Substitutions in a nanobody against a TRM112-like protein

The target was the multifunctional methyltransferase subunit TRM112-like protein from Pelagomonadales, or possibly one domain of it: MRLLTLNTLKCTRKDVTDGRLRLVATKVEVRQNSEFDAEFLEHVLPTLEWPSLVASASTVGVTLPPALDDALRGDEAFLRALQHVLFDVHVIEGQLVCEESGQTFPIEEGRPNMMLDEGLL

The starting binder was a nanobody (VHH) of 118 residues: QVKLEESGGGLVQAGGSLRLSCAASGSYFKLSETGWFRQAPGKEREFVADILPNDRFTYYADSVKGRFTIYRDNYKNTVYLQMNSLKPEDTAVYYCNAWHDQPQGTYWGQGTQVTVSS

Folding the sequences together gives this model.
Amino acid sequence: MRLLTLNTLKCTRKDVTDGRLRLVATKVEVRQNSEFDAEFLEHVLPTLEWPSLVASASTVGVTLPPALDDALRGDEAFLRALQHVLFDVHVIEGQLVCEESGQTFPIEEGRPNMMLDEGLL
Amino acid sequence: QVKLEESGGGLVQAGGSLRLSCAASGSYFKLSETGWFRQAPGKEREFVADILPNDRFTYYADSVKGRFTIYRDNYKNTVYLQMNSLKPEDTAVYYCNAWHDQPQGTYWGQGTQVTVSS
Repeated sequence: MRLLTLNTLKCTRKDVTDGRLRLVATKVEVRQNSEFDAEFLEHVLPTLEWPSLVASASTVGVTLPPALDDALRGDEAFLRALQHVLFDVHVIEGQLVCEESGQTFPIEEGRPNMMLDEGLL
Repeated sequence: QVKLEESGGGLVQAGGSLRLSCAASGSYFKLSETGWFRQAPGKEREFVADILPNDRFTYYADSVKGRFTIYRDNYKNTVYLQMNSLKPEDTAVYYCNAWHDQPQGTYWGQGTQVTVSS
């Protein structure tokens, strides 16, 4: 699963307030994309969970700015790094950890399992 | 309830073509990340190809590059795998997997058999 898709996920427990998840990747694959699309990235940028993405990017050796600045929207070096993190980085094995509850969701075969035990829904 | 329906598998001679389809029932997949995987007997399931909703971000396993094309029809809410120049080593059960955000989860189809005879 691409980091873009993982960045959209929330904890599925009903007893959490915001459901922020932390990524713990144990197997990652870089699947390089040959095309660059700055316009698409600019449209995606406002929808991202930025602090979580910065943390995930650092685990794969990419430094993103800790806060977004409007000047970054025209910065090609930034947009190329952002595209690489979002679309080329796939988490194959690992887990997502709810920051609030400690609930874990395994990632196996590149796919997160967001299902809960029946008593936690 | 989200269900994925795979179709288009079958028996084909080497060098032939097939088109696999993955359609969602009971749900909407407009923005889902969708992929094809395959499993030959006695082997682990392997990645084949994937696509994002925008059709521009596709990726292929090295073993299928230039022979297979993944694409989507958002009107039909369907993802396709066009398989050309098929080889006996492409013989497997082919699975689609799609992400859905409401409810959040990944969904597997039941698989469709592809058999390539020499």

Residues are numbered sequentially along each chain, without an antibody numbering scheme. All structures and outcomes described here came from computational prediction, and none was measured in a laboratory.

The site on the target included helical residues such as T5, F40 and F87, the strand residues R31 and H90, and loops bearing M1, R2, L9, E35, D37 and the stretch around R111. It therefore mixed nonpolar surface with charges of both signs. In the starting model, the binder's CDR1 reached R2, T5 and R111, its CDR2 ran from R2 across F87 and F40 to E35 and D37, and its CDR3 lay against L9, R111 and P112. Each step was made on the best design so far, called the reference, and compared with it. Substitutions always refer to the binder.

Step 1. E33N in CDR1 and Y59Q in CDR2 together gave a large predicted loss, and the reference was kept. The binder's E33 had formed salt bridges with the target's R2 and R111 and a hydrogen bond to T5, while Y59 had rested against the target's R31. The variant could not be placed on the target with confidence. Removing either the negative charge or the aromatic ring could have been responsible.

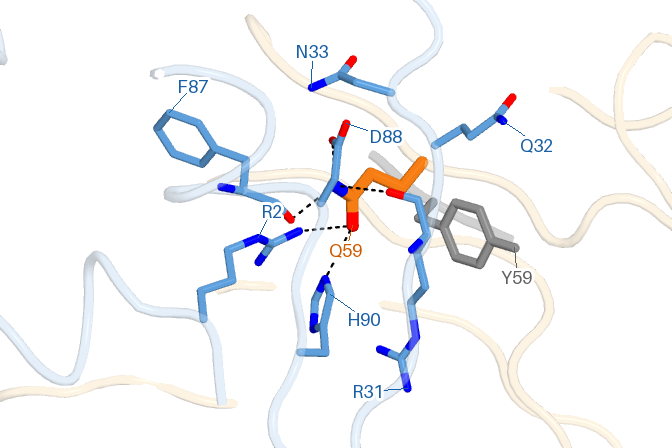
Y59Q is shown near the target's R2, R31, F87 and H90, with the old side chain in gray, the new one in orange and target residues in blue. The close-ups each come from a single predicted structure, whose polar contacts are dashed; the text follows the consensus of the predictions, so the two can differ.

Step 2. L52K in CDR2, paired with T106Y in CDR3, came out far behind in the prediction and was dropped. L52 had lain against the target's R2 and F87, and T106 against its R111. No reliable binding arrangement emerged for the variant. A lysine beside R2 might have been repelled, and a tyrosine might have crowded R111, but the two effects could not be separated.

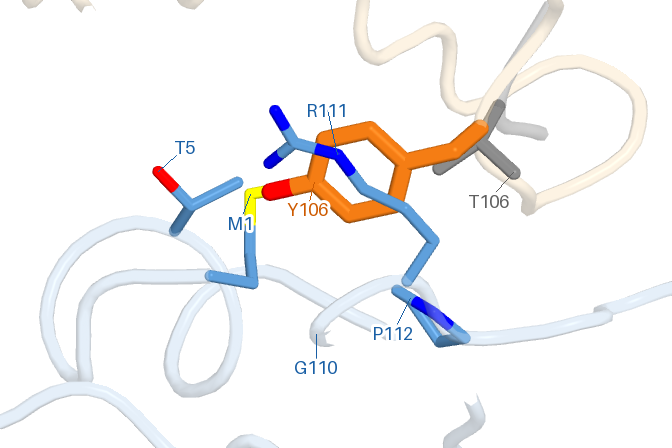
T106Y is shown near the target's M1, T5, R111 and P112, with the variant superimposed on the earlier design's pose.

Step 3. L52D alone was predicted to strengthen binding, and the variant became the reference. The aspartate gave up the leucine's packing against the target's R2 and F87 and only grazed R2, while the binder's R56 gained contact with the target's F40. No salt bridge from D52 appeared, so the direct contacts explained little. A negative charge near R2 may have helped at a distance, an inference consistent with the lysine result in step 2.

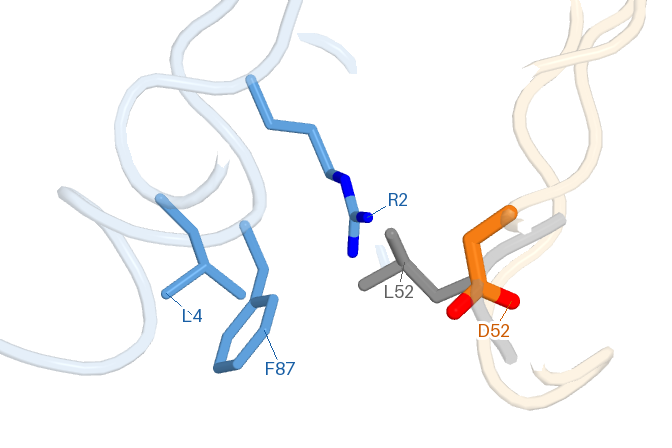
L52D is shown with the target's R2, L4 and F87.

Step 4. The combination of R56S in CDR2 and N97T in CDR3 underperformed by a wide margin in silico and was set aside. R56 had paired with the target's D37 and leaned on F40, and N97 had hydrogen-bonded to the target's R111. Shorter or differently shaped side chains might have missed these partners, but the model offered no dependable complex in which to check.

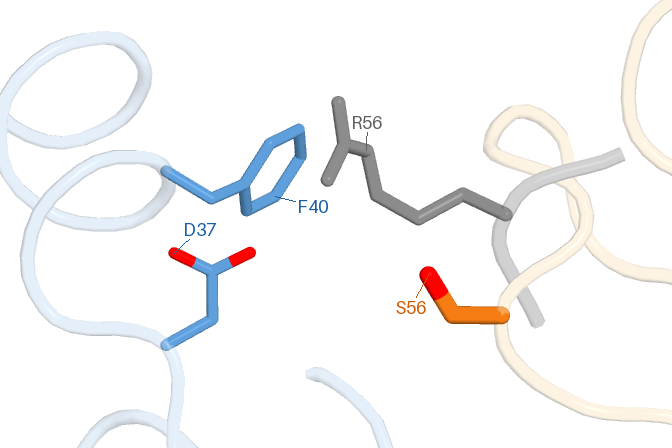
R56S is shown with the target's D37 and F40.

Step 5. R56D by itself was computed to be strongly unfavorable, leaving the reference unchanged. Here too the binder's position was uncertain. The substitution replaced a salt-bridge partner of the target's D37 with a like charge, so repulsion was a plausible cause. It did not show that arginine itself was required.

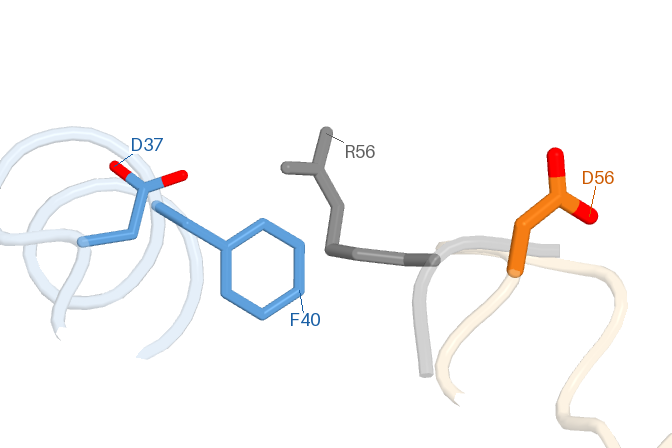
R56D is shown with the target's D37 and F40.

Step 6. T34Y in CDR1 with F57I in CDR2 produced a large predicted loss and was not retained. T34 had only brushed the target's R111, whereas F57 had packed against the target's N33, F40 and F87. The variant found no trustworthy placement. Isoleucine may have been a poor replacement for a flat ring beside two phenylalanines, or the tyrosine may have been too large for position 34.

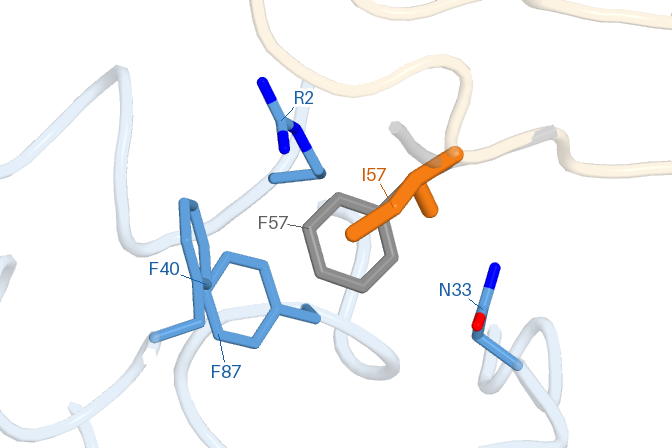
F57I is shown near the target's R2, N33, F40 and F87, with the variant superimposed on the earlier design's pose.

Step 7. F57Y and Y59W, both in CDR2, came out ahead in the prediction and were carried forward. Y57 kept the contacts with the target's N33 and F87 and touched E35 in place of F40. W59 preserved the tyrosine's packing against the target's R2, R31 and H90 and its hydrogen bond to the F87 backbone. It no longer packed against F87 but added a hydrogen bond to H90. Rings bearing a polar group seemed to suit this partly polar surface, although the gain could be assigned only to the pair.

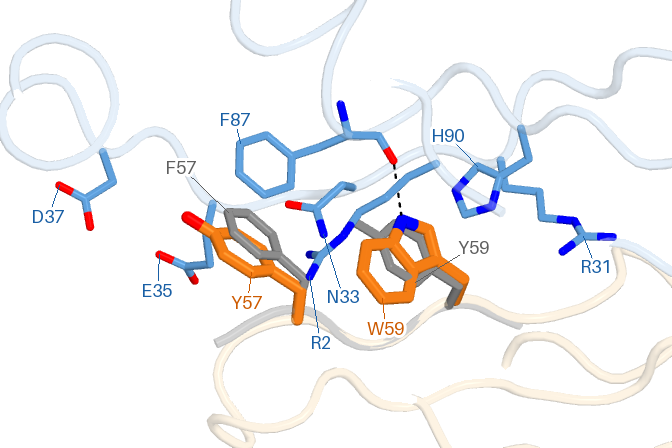
Y59W and F57Y are shown with the target's R2, R31, N33, E35, F87 and H90.

Step 8. P53Q in CDR2 was predicted to weaken binding greatly, so the proline stayed. P53 had made only marginal contact with the target's R2, and the glutamine made no lasting contact at all. The losses appeared in CDR3, where W99 left the target's R111, and Q104 lost both its hydrogen bond to the M114 backbone and its contact with M115. Because proline restricts the backbone, it may have held CDR2 in a shape on which the wider fit depended.

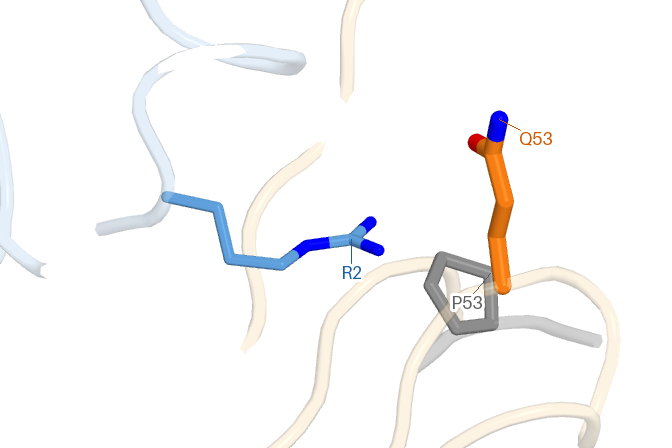
P53Q is shown with the target's R2.

Step 9. Y57S and the neighboring T58L fell far behind in the prediction and were discarded. The binder shifted on the target. S57 hydrogen-bonded to the target's R2 and touched S34 and F87, and the backbone of L58 bonded to the target's N33, which T58 had scarcely reached. The binder's E33 and D50 also gained contacts with R2. However, W59 lost its packing on R2 and its hydrogen bonds to H90 and the F87 backbone. The new polar contacts apparently did not compensate for the disturbed aromatic pair.

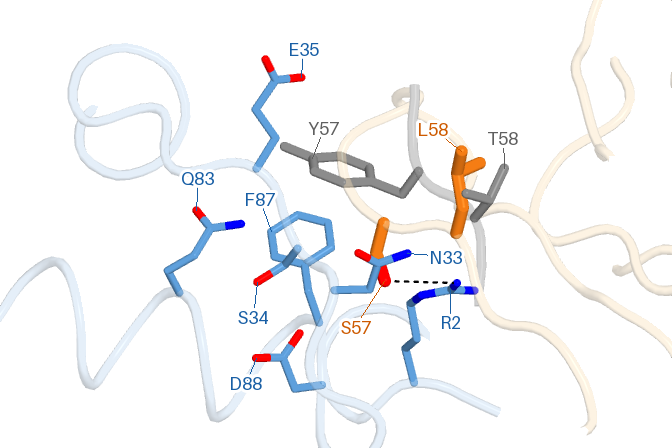
Y57S and T58L are shown with the target's R2, N33, S34, E35 and F87.

Step 10. T34V in CDR1 together with N97Q in CDR3 was computed to be highly unfavorable, and the reference stood. Both original residues had faced the target's R111, T34 loosely and N97 through a hydrogen bond. Valine removed a hydroxyl and glutamine lengthened an amide side chain, yet these modest changes left no convincing complex. Local geometry may have been exacting here, though neither substitution was tested alone.

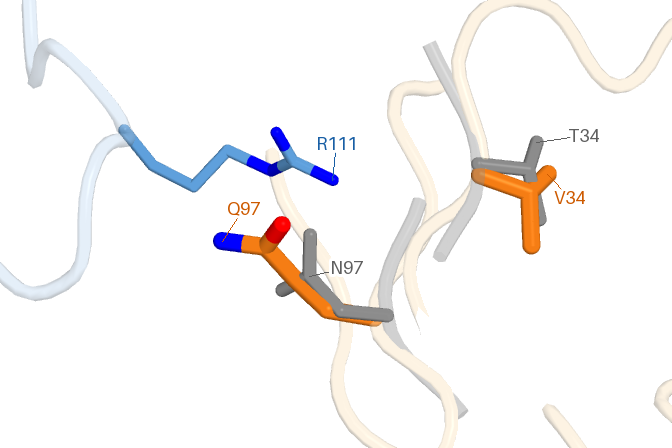
N97Q and T34V are shown near the target's R111, with the variant superimposed on the earlier design's pose.

Step 11. W99L in CDR3 underperformed in silico and was not adopted at this step. The tryptophan had spanned the target's M1, T5, L9, R111 and P112 and hydrogen-bonded to the P112 backbone, whereas leucine reached only L9. The binder's Q104 moved from the target's M114 to L9 and the K10 backbone, T106 bonded to the P112 backbone, and W59 lost its hydrogen bond to H90. In this background, the rearrangement seemingly failed to make up for the missing ring.

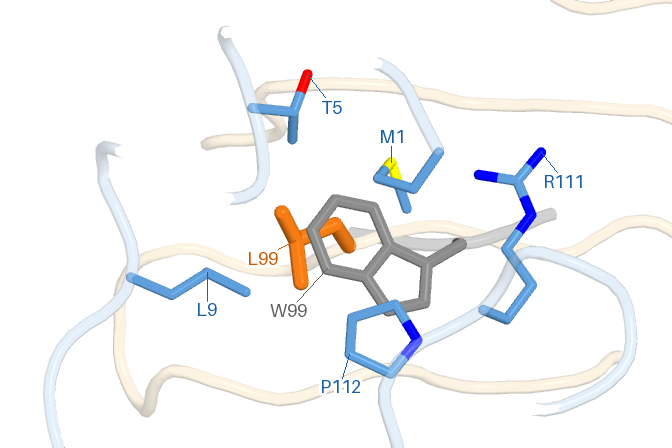
W99L is shown with the target's M1, T5, L9, R111 and P112.

Step 12. G35H in CDR1 gave a predicted loss, and glycine was kept. G35 had lain at the edge of contact with the target's R111, and the histidine merely skimmed M1 and G110. The binder moved, with D50 exchanging its salt bridge to R111 for one to R2, and E33 gaining contacts with R2. W59 lost its hold on R2 and the F87 backbone. The added bulk probably displaced the binder while contributing little itself.

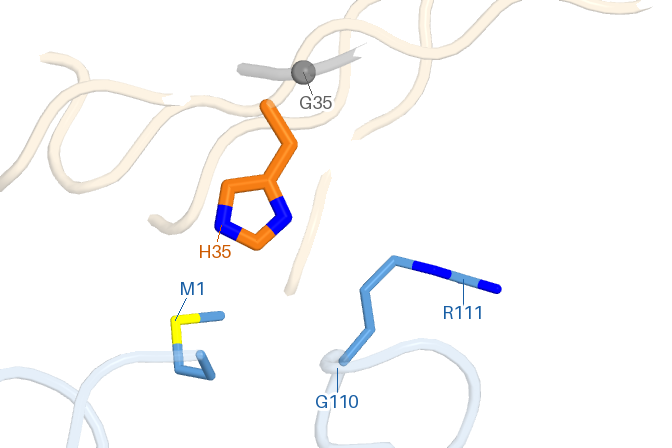
G35H is shown with the target's M1, G110 and R111.

Step 13. D50W in CDR2 and D101F in CDR3 were predicted to weaken binding severely, and neither was kept. D50 had formed a salt bridge with the target's R111, and D101 had touched its L9. The model could not settle on a position for the variant. Replacing an acid beside arginine with a bulky ring was a plausible cause, but the phenylalanine could also have contributed.

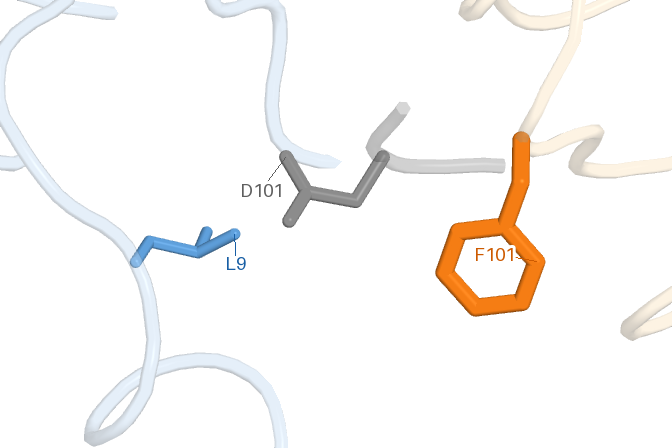
D101F is shown near the target's L9, with the variant superimposed on the earlier design's pose.

Step 14. W59Y in CDR2, combined with W99L in CDR3, outperformed the reference in silico and replaced it. The binder shifted, and the restored Y59 lay against the target's R31 and Q32, without the tryptophan's contacts to R2, F87 and H90. L99 again touched only L9. The binder's E33 gained packing against R2 and T5 and a hydrogen bond to the R2 backbone, while N97 lost its hydrogen bond to R111 and Q104 left M114. This variant differed from that of step 11 only at position 59, so tyrosine was preferred there when position 99 was leucine. The smaller pair may have let the binder settle differently, since similar E33 contacts with R2 had not been enough in steps 9 and 12.

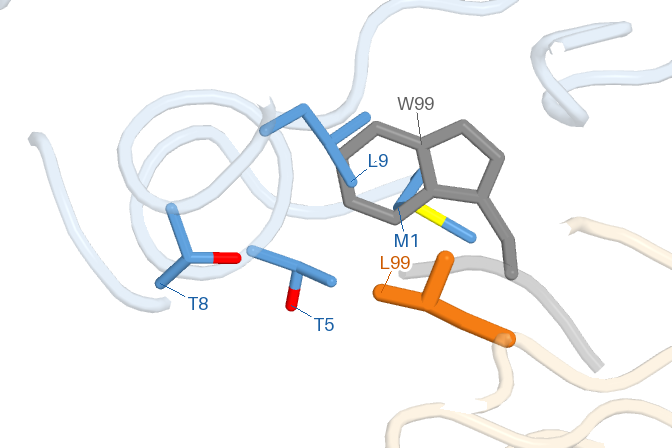
W99L is shown with the target's M1, T5, T8 and L9, with the previous binder superimposed on the variant's pose.

Step 15. E33D in CDR1 with Y57F in CDR2 came out behind in the prediction and was not carried forward. D33 kept the salt bridge to the target's R2 and the hydrogen bond to T5, and it added interactions with R111, as did the binder's N97. However, it lost the glutamate's packing on R2 and its bond to that residue's backbone. F57 packed against the target's F40, Q83 and F87 but lacked the tyrosine's hydrogen bonds to Q83 and the E35 backbone. Either the shorter acid or the missing hydroxyl could have outweighed the new contacts.

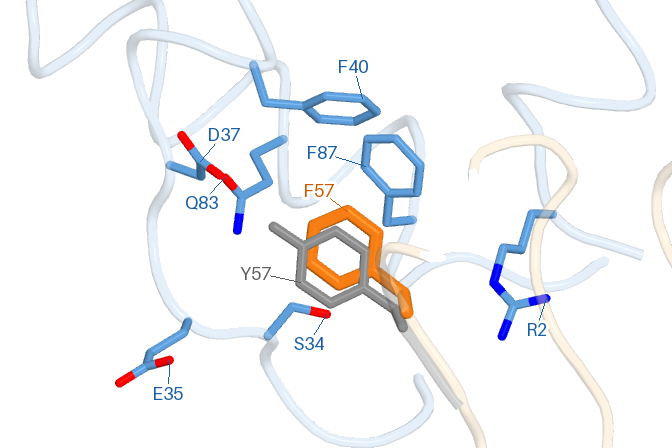
Y57F is shown with the target's S34, E35, F40, Q83 and F87.

Step 16. T106W in CDR3 was computed to be unfavorable, and threonine remained. The tryptophan spread across the target's M1, T5, R111 and P112, and the binder's Y57 gained packing against E35 and F40. The threonine's hydrogen bond to the P112 backbone disappeared, as did the contact between framework W108 and the target's E109. A small polar side chain apparently suited this position better than a broad ring.

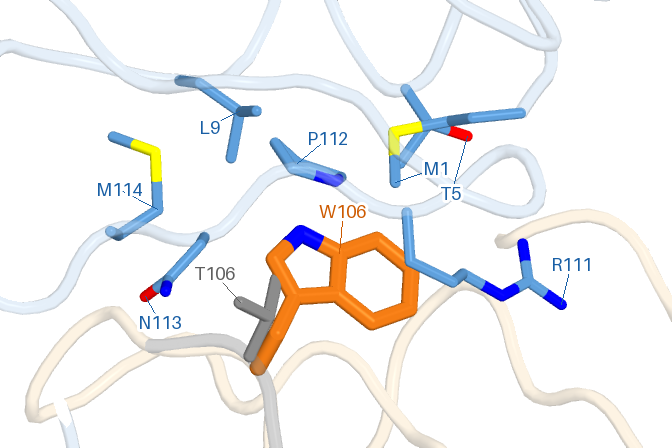
T106W is shown with the target's M1, T5, R111 and P112.

Step 17. S32Q in CDR1 and R56P in CDR2 left predicted binding essentially unchanged, so the reference was retained. S32 had been at the fringe of the target's T5, and R56 had engaged D37 and F40. Neither replacement made a persistent contact. The binder's D52 and D55 formed salt bridges with R2, and E33 formed one with R111. Meanwhile D50 lost its bridge to R2, P53 left T5 and N54 left F40. These exchanges may have balanced out, and the bridge to D37 was evidently dispensable in this setting.

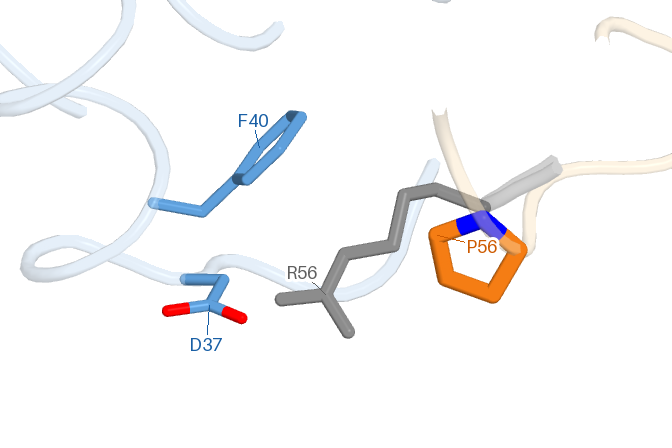
R56P is shown with the target's D37 and F40.

The best design was that of step 14, which differed from the start by L52D, F57Y and W99L. It came out far ahead of the starting nanobody in the prediction, with a confidently modelled interface.

Its sequence was: QVKLEESGGGLVQAGGSLRLSCAASGSYFKLSETGWFRQAPGKEREFVADIDPNDRYTYYADSVKGRFTIYRDNYKNTVYLQMNSLKPEDTAVYYCNALHDQPQGTYWGQGTQVTVSS

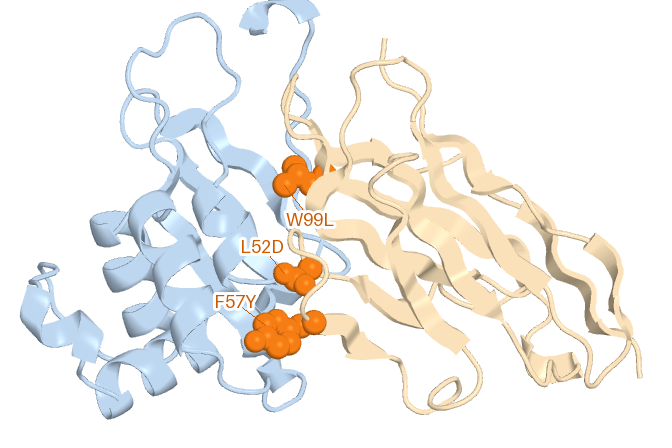
The final complex is shown with the target in pale blue, the binder in pale orange and the side chains that differ from the start as orange spheres.

Overall, the predictions favored acidic binder residues facing the target's R2 and R111. In the final model, E33 engaged R2 and T5, D50 bridged both arginines, and D52 lay against R2, although only position 52 was tested alone. Framework R45 supplied the opposite charge for the target's E109. The predictions also favored aromatic side chains in CDR2, with Y57 packing on the target's F87 and hydrogen-bonding to Q83 and the E35 backbone, and Y59 lying against R31. Position 99 supplied nonpolar contact with the target's L9, and its preferred size appeared linked to position 59, so the two were best judged together.

Proline was favored at 53, glycine at 35 and threonine at 106, the last hydrogen-bonding to the target's P112 backbone. Asparagine at 97, beside R111, was the cautious choice, since both paired variants that replaced it fared poorly. The predictions argued against an acid at 56 opposite the target's D37 and against bulky rings at 35 or 106. Less conclusively, they also disfavored lysine at 52 and the loss of either ring at 57 or 59.